Side-chain substitutions in a minibinder against a halobacterial Mrr-like domain

A protein surface that mixes nonpolar and charged side chains poses an awkward problem: a binder has to cover the greasy parts without stripping water from charges it cannot pair. Here that surface was a mostly helical site on the restriction system protein Mrr-like N-terminal domain-containing protein from Halobacteria, and the binder had 88 residues.

Target sequence: MILTERGEEYVAGGDYENQPWNVTADQADTLIDLLYEKPFHSDLTYSLVALLESVFELSKNSHPVPRDQVEDWYASKVGKRDSWGERTRTDVVRWLSTYLDELGLLSRVDRQFYITPEGFQLISYVMIDKGKAMIRSQ

Starting binder: MTIKEFFEELGDLISYAFGYEDENGSEFVDLFDQVTEHIDEDDYDKLEELLDKLEDKAKNGDDYQDTVDDLIDFLEDVVDEVIDDDDN

All structures and binding outcomes here were computed, and none was measured. The starting binder had no reliable modelled placement on the target. At each step a script made substitutions in the best design so far, which I call the template. Residues belong to the binder unless marked as the target's.

Step 1. Benchmarked against the starting design, E9K+E55A ranked higher for predicted binding. A defined complex emerged, with K9 in helix 1 forming a salt bridge to target E57, although it also lay near the like charge of target K77. A55 in helix 3 rested against target Y125 and I128, where a methyl group should be easier to bury than a carboxylate. Either substitution could have been responsible, and both entered the template.

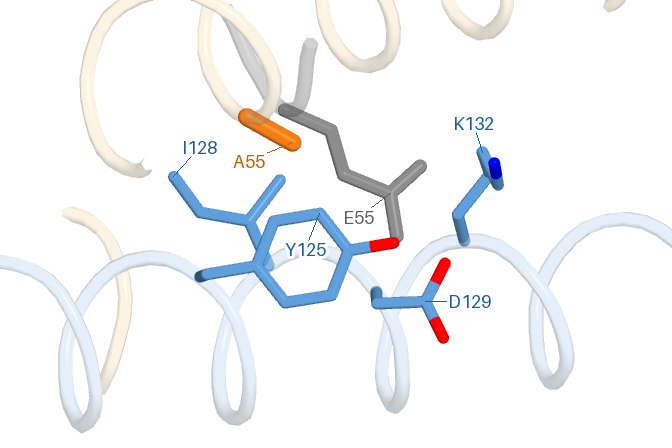
E55A near target Y125, I128, D129 and K132, with the old side chain gray, the new one orange and target residues blue. The close-ups each come from a single predicted structure, whose polar contacts are dashed; a bond that most other predictions lack is treated as absent in the text.

Step 2. Variant I3L+L13Y had higher predicted affinity than the template. In helix 1, L13 had contacted target F56, S124 and I128, whereas Y13 spread across target F56, F120, I123, S124 and M127. Position 3 traded contact with target Q138 for a graze of I135. F6 and L10 picked up target M127, and E48 stopped packing against target R136. The ring's broader coverage was a plausible cause, though it was not tested alone. Both substitutions were kept.

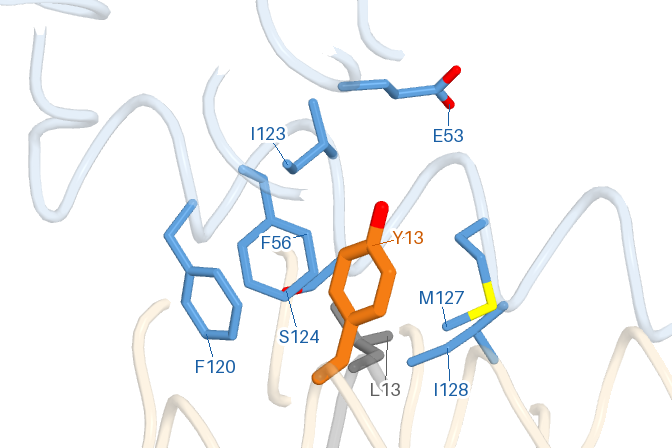
L13Y beside target E53, F56, F120, I123, S124, M127 and I128.

Step 3. A55N was predicted to associate with the target far less readily than the template did. Alanine had fitted against target Y125 and I128, but with asparagine no dependable binding mode remained. I inferred that a larger, polar side chain suited this close nonpolar contact poorly, in keeping with the unplaced starting design, which had glutamate here. A55 stayed.

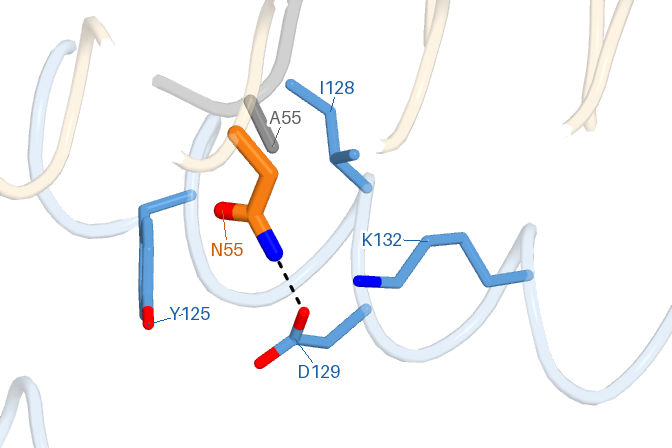
A55N with target Y125, I128, D129 and K132.

Step 4. Against the template, L54I ranked far lower for predicted binding. L54 in helix 3 had leaned on target I128, and the isoleucine variant could not be placed with confidence. The two residues are isomers, so shape seemed more important than hydrophobicity. Isoleucine branches at the beta carbon, which can disturb both a helix and its packing. Leucine was retained.

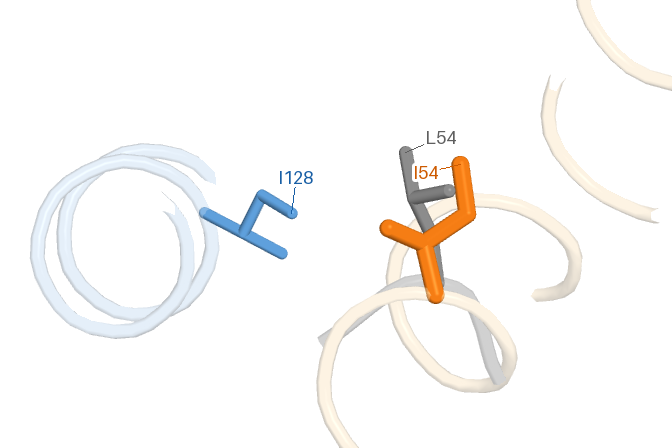
L54I next to target I128.

Step 5. For L3A, predicted affinity was lower than the template's. L3 had only brushed target I135, and alanine made no consistent target contact. The binder also moved, separating L10 from target M127, Y13 from target I123 and L51 from target K132. Leucine may have helped position helix 1, since its slight direct contact hardly explained the loss. It stayed.

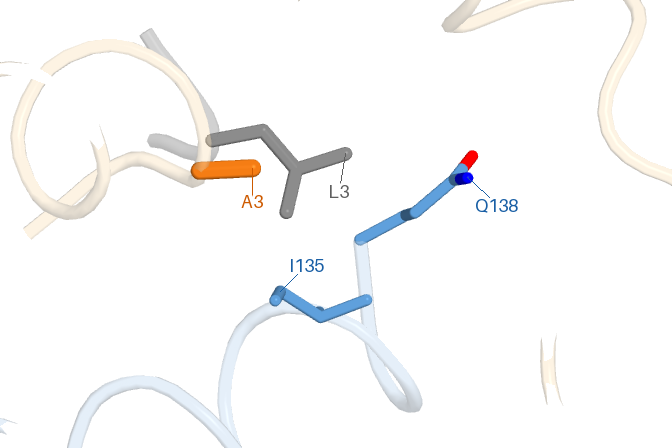
L3A near target I135 and Q138.

Step 6. L10P+A55R was modelled as associating far less readily than the template. L10 had contacted target M127, and A55 target Y125 and I128, but the variant had no credible docking arrangement. Proline lacks the backbone NH needed within a helix, while arginine brought bulk and charge to a small nonpolar contact. Either might have sufficed, and neither was kept.

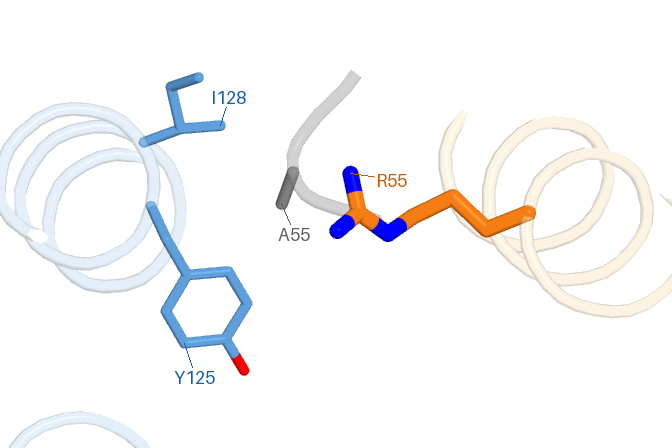
A55R near target Y125 and I128, with the variant laid onto the earlier design's pose.

Step 7. Compared with the template, L54V ranked far lower for predicted binding. Where leucine had reached target I128, valine left the whole placement uncertain. Valine is shorter than isoleucine but shares its beta branch, so the two results together suggested a need for leucine's particular reach and shape. The template was unchanged.

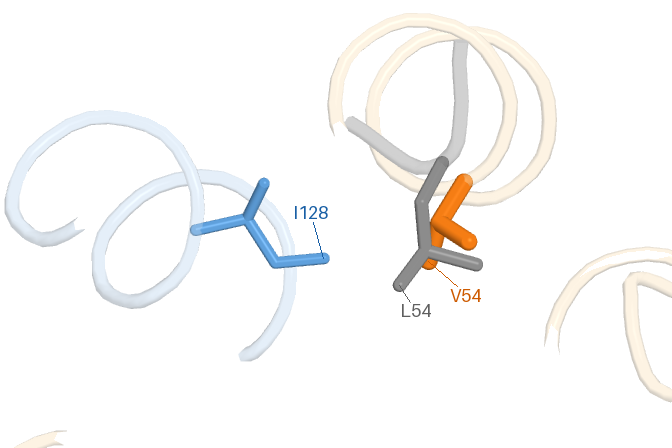
L54V beside target I128.

Step 8. Variant F6K had far lower predicted affinity than the template. F6 in helix 1 had lain over target M127 and G131, and with lysine no convincing complex formed. Glycine leaves room on a helix surface that a flat ring can cover, and a flexible, charged chain was probably a poor replacement. F6 was retained.

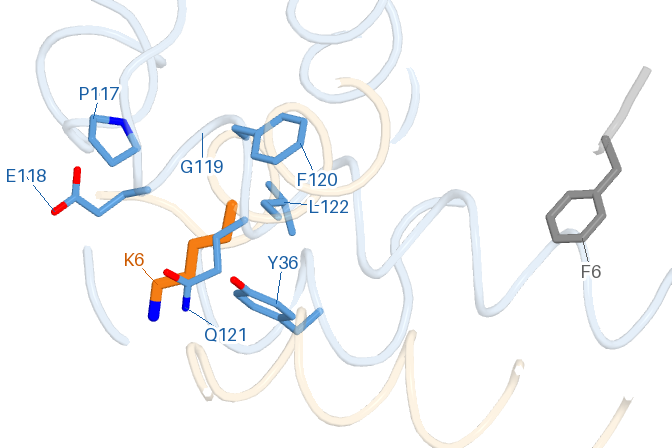
F6K laid onto the earlier design's pose, with target Y36 and P117 through L122 drawn.

Step 9. F6R was predicted to associate less readily than the template. Arginine contacted target M134 in place of M127 and G131, and the binder shifted. F7, Y16 and F18 gained target I135, K60 and I128, respectively, but L10 lost target M127 and Y13 lost target F120 and I123. Both cations thus appeared to suit this spot worse than phenylalanine, which stayed. The contacts did not establish why arginine cost less than lysine.

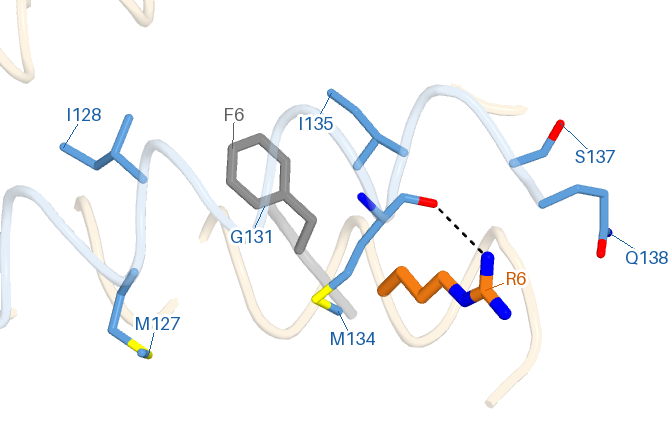
F6R among target M127, I128, G131, M134, I135, S137 and Q138.

Step 10. Benchmarked against the template, L3Y ranked far lower for predicted binding. Leucine had scarcely reached target I135, whereas tyrosine packed against target M134, I135 and Q138 and hydrogen-bonded to the I135 backbone. However, the binder moved. Y16 gained target H63, while Y13 lost target S124, A58 lost target Y125, and K59 lost its backbone hydrogen bond with target Q121. The richer local contact apparently came at the expense of the wider fit, so L3 remained.

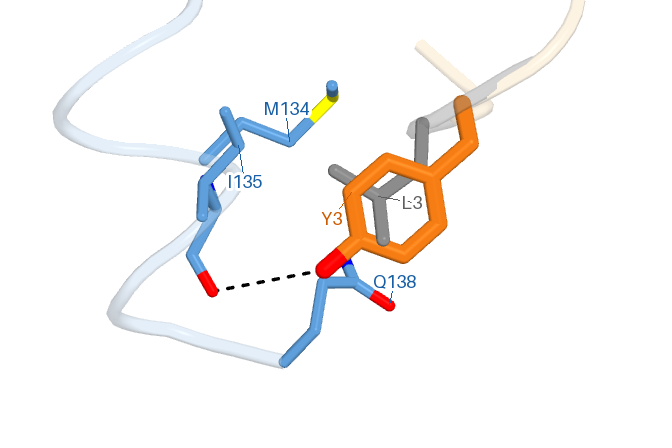
L3Y with target M134, I135 and Q138.

Step 11. Predicted affinity for L3I+D45R was far below the template's. L3 had grazed target I135 and D45 in helix 3 had formed a salt bridge with target R136, but the variant had no reliable placement. Charge reversal opposite an arginine was the likelier problem, since isoleucine at position 3 had allowed a defined complex in step 1. The effects were not separated, and both substitutions were dropped.

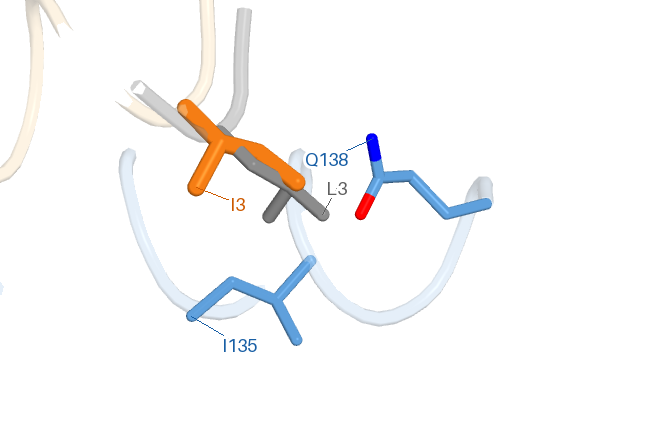
L3I, from L3I+D45R, near target I135 and Q138.

Step 12. L3I+L54N was expected to associate far less readily than the template. The light touch of L3 on target I135 and the packing of L54 on target I128 gave way to an unresolved binding mode. Asparagine is polar and a weak helix former, so it plausibly served position 54 poorly, although a contribution from L3I could not be excluded. Neither was carried forward.

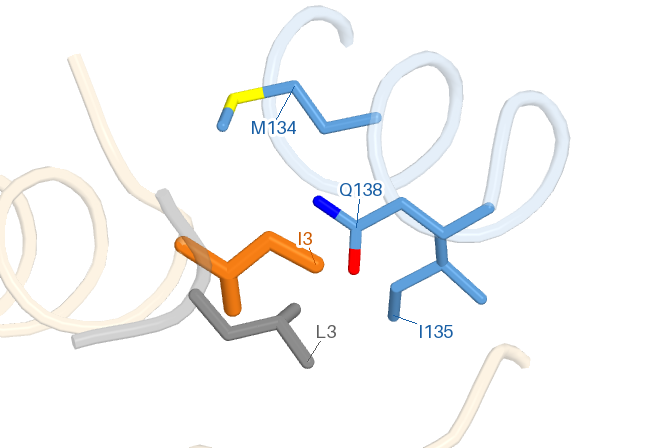
L3I, from L3I+L54N, near target M134, I135 and Q138.

Step 13. Relative to the template, M1E ranked far lower for predicted binding. M1, in the N-terminal loop, had packed against target M134, whereas glutamate only skimmed target K130 and M134. K9 gained a salt bridge with target E53 and E48 regained packing on target R136, but D45 lost its bridge to that arginine. Weaker nonpolar contact may have contributed, though these modest changes did not fully explain so large a drop. M1 stayed.

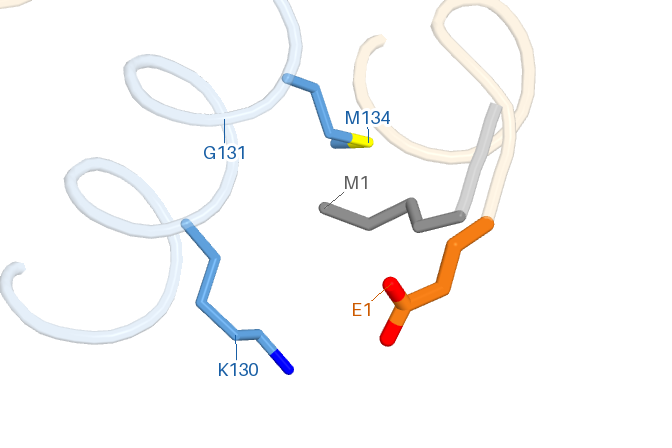
M1E beside target K130, G131 and M134.

Step 14. Variant L51Y had far lower predicted affinity than the template. L51 in helix 3 had nestled against target I128 and K132, and the tyrosine variant found no trustworthy placement. A longer, rigid ring with a hydroxyl probably could not fit where the binder and target helices met. Leucine was kept.

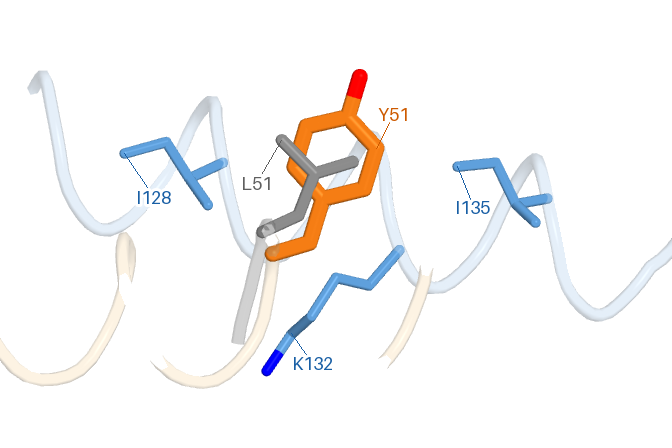
L51Y with target I128, K132 and I135.

Step 15. Y64W was predicted to associate far more readily than the template. Y64 in helix 4 had made only marginal contact with target F120 and S124, and tryptophan packed against both. M1 also gained target M127, F6 gained target M134 and E48 packed on target R136, while L10 lost target M127. The larger indole presumably filled space that tyrosine had left open. Here the gain belonged to a single substitution, and the variant became the template.

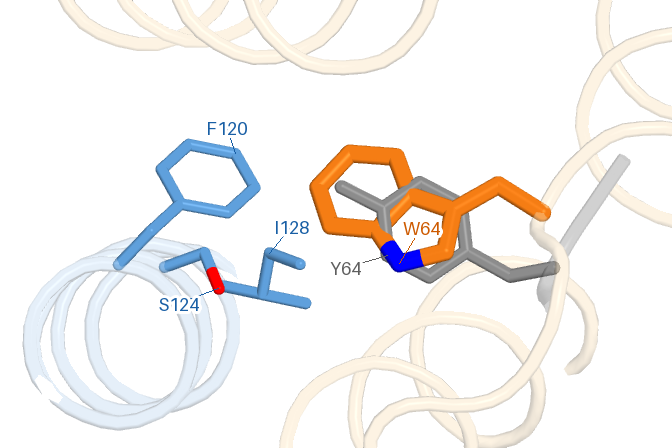
Y64W near target F120, S124 and I128.

Step 16. Against this template, Y13L+Y44F ranked far lower for predicted binding. L13 kept target F56 and F120 but gave up I123, S124 and M127. In helix 3, Y44 had contacted target I135 and Q138, whereas F44 met target I128, G131, K132 and I135 as the binder shifted. L10 swapped target I128 for M127, M1 and K9 lost target M127, and Y16 gained target S59 and a hydrogen bond to H63. The reduced coverage at position 13 was consistent with step 2, but Y44F could also have mattered. Both tyrosines stayed.

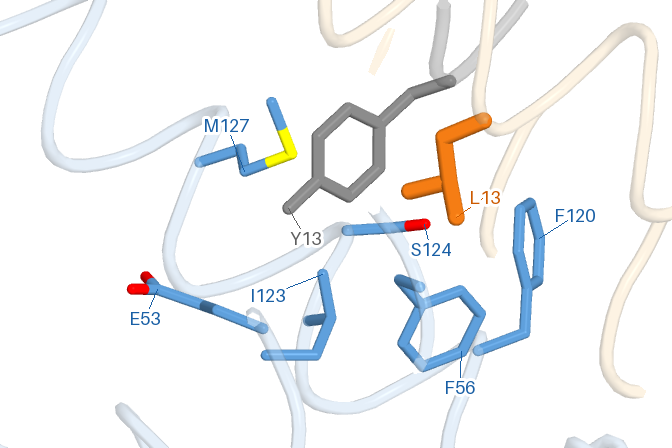
Y13L among target E53, F56, F120, I123, S124 and M127.

Step 17. For M1W+E48Q, predicted affinity was far lower than the template's. M1 had contacted target M127, K130 and M134, and tryptophan kept only the first two. E48 in helix 3 had formed a salt bridge with target R136, while neutral glutamine packed against target K132 instead. L3 and F6 gained target I135 and L10 gained target M127, but F6 lost target I128. Losing the ion pair, the M134 contact or both could explain the result. Neither substitution was kept.

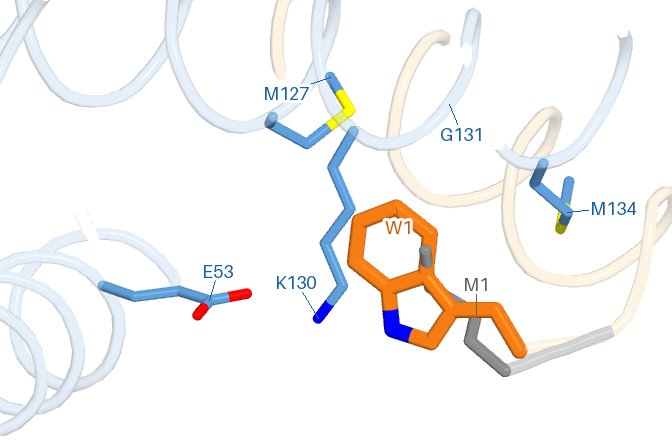
M1W with target E53, M127, K130, G131 and M134.

The best design overall came from step 15 and carried I3L+E9K+L13Y+E55A+Y64W. It ranked far above the start for predicted binding and had a confidently modelled interface.

Final binder: MTLKEFFEKLGDYISYAFGYEDENGSEFVDLFDQVTEHIDEDDYDKLEELLDKLADKAKNGDDWQDTVDDLIDFLEDVVDEVIDDDDN

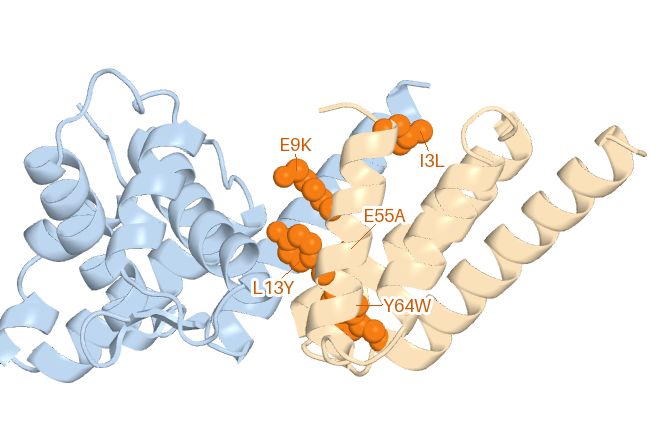
The whole final complex, with the target pale blue, the binder pale orange and side chains that differ from the start as orange spheres.

For this target, the predictions favored large aromatics around target F56, F120 and S124. The clearest case was W64, while the evidence for Y13 came from paired substitutions. Along the target helix from Y125 to I135, they favored closely fitted nonpolar residues: phenylalanine at 6, leucine at 51 and 54, and alanine at 55. Near target M134, methionine at 1 and medium-sized leucine at 3 were preferred. The favored design also paired K9, D12, E48 and D52 with target E57, K60, R136 and K132, respectively, although none of those bridges was tested alone.

The predictions argued against cations at 6, beta branching at 54, larger polar residues at 55, tyrosine at 3 or 51, alanine at 3 and glutamate at 1. Less certainly, they disfavored proline in helix 1 and the removal of acids facing target R136. Extra contacts at one position were not enough when the rest of the binder shifted out of its fit.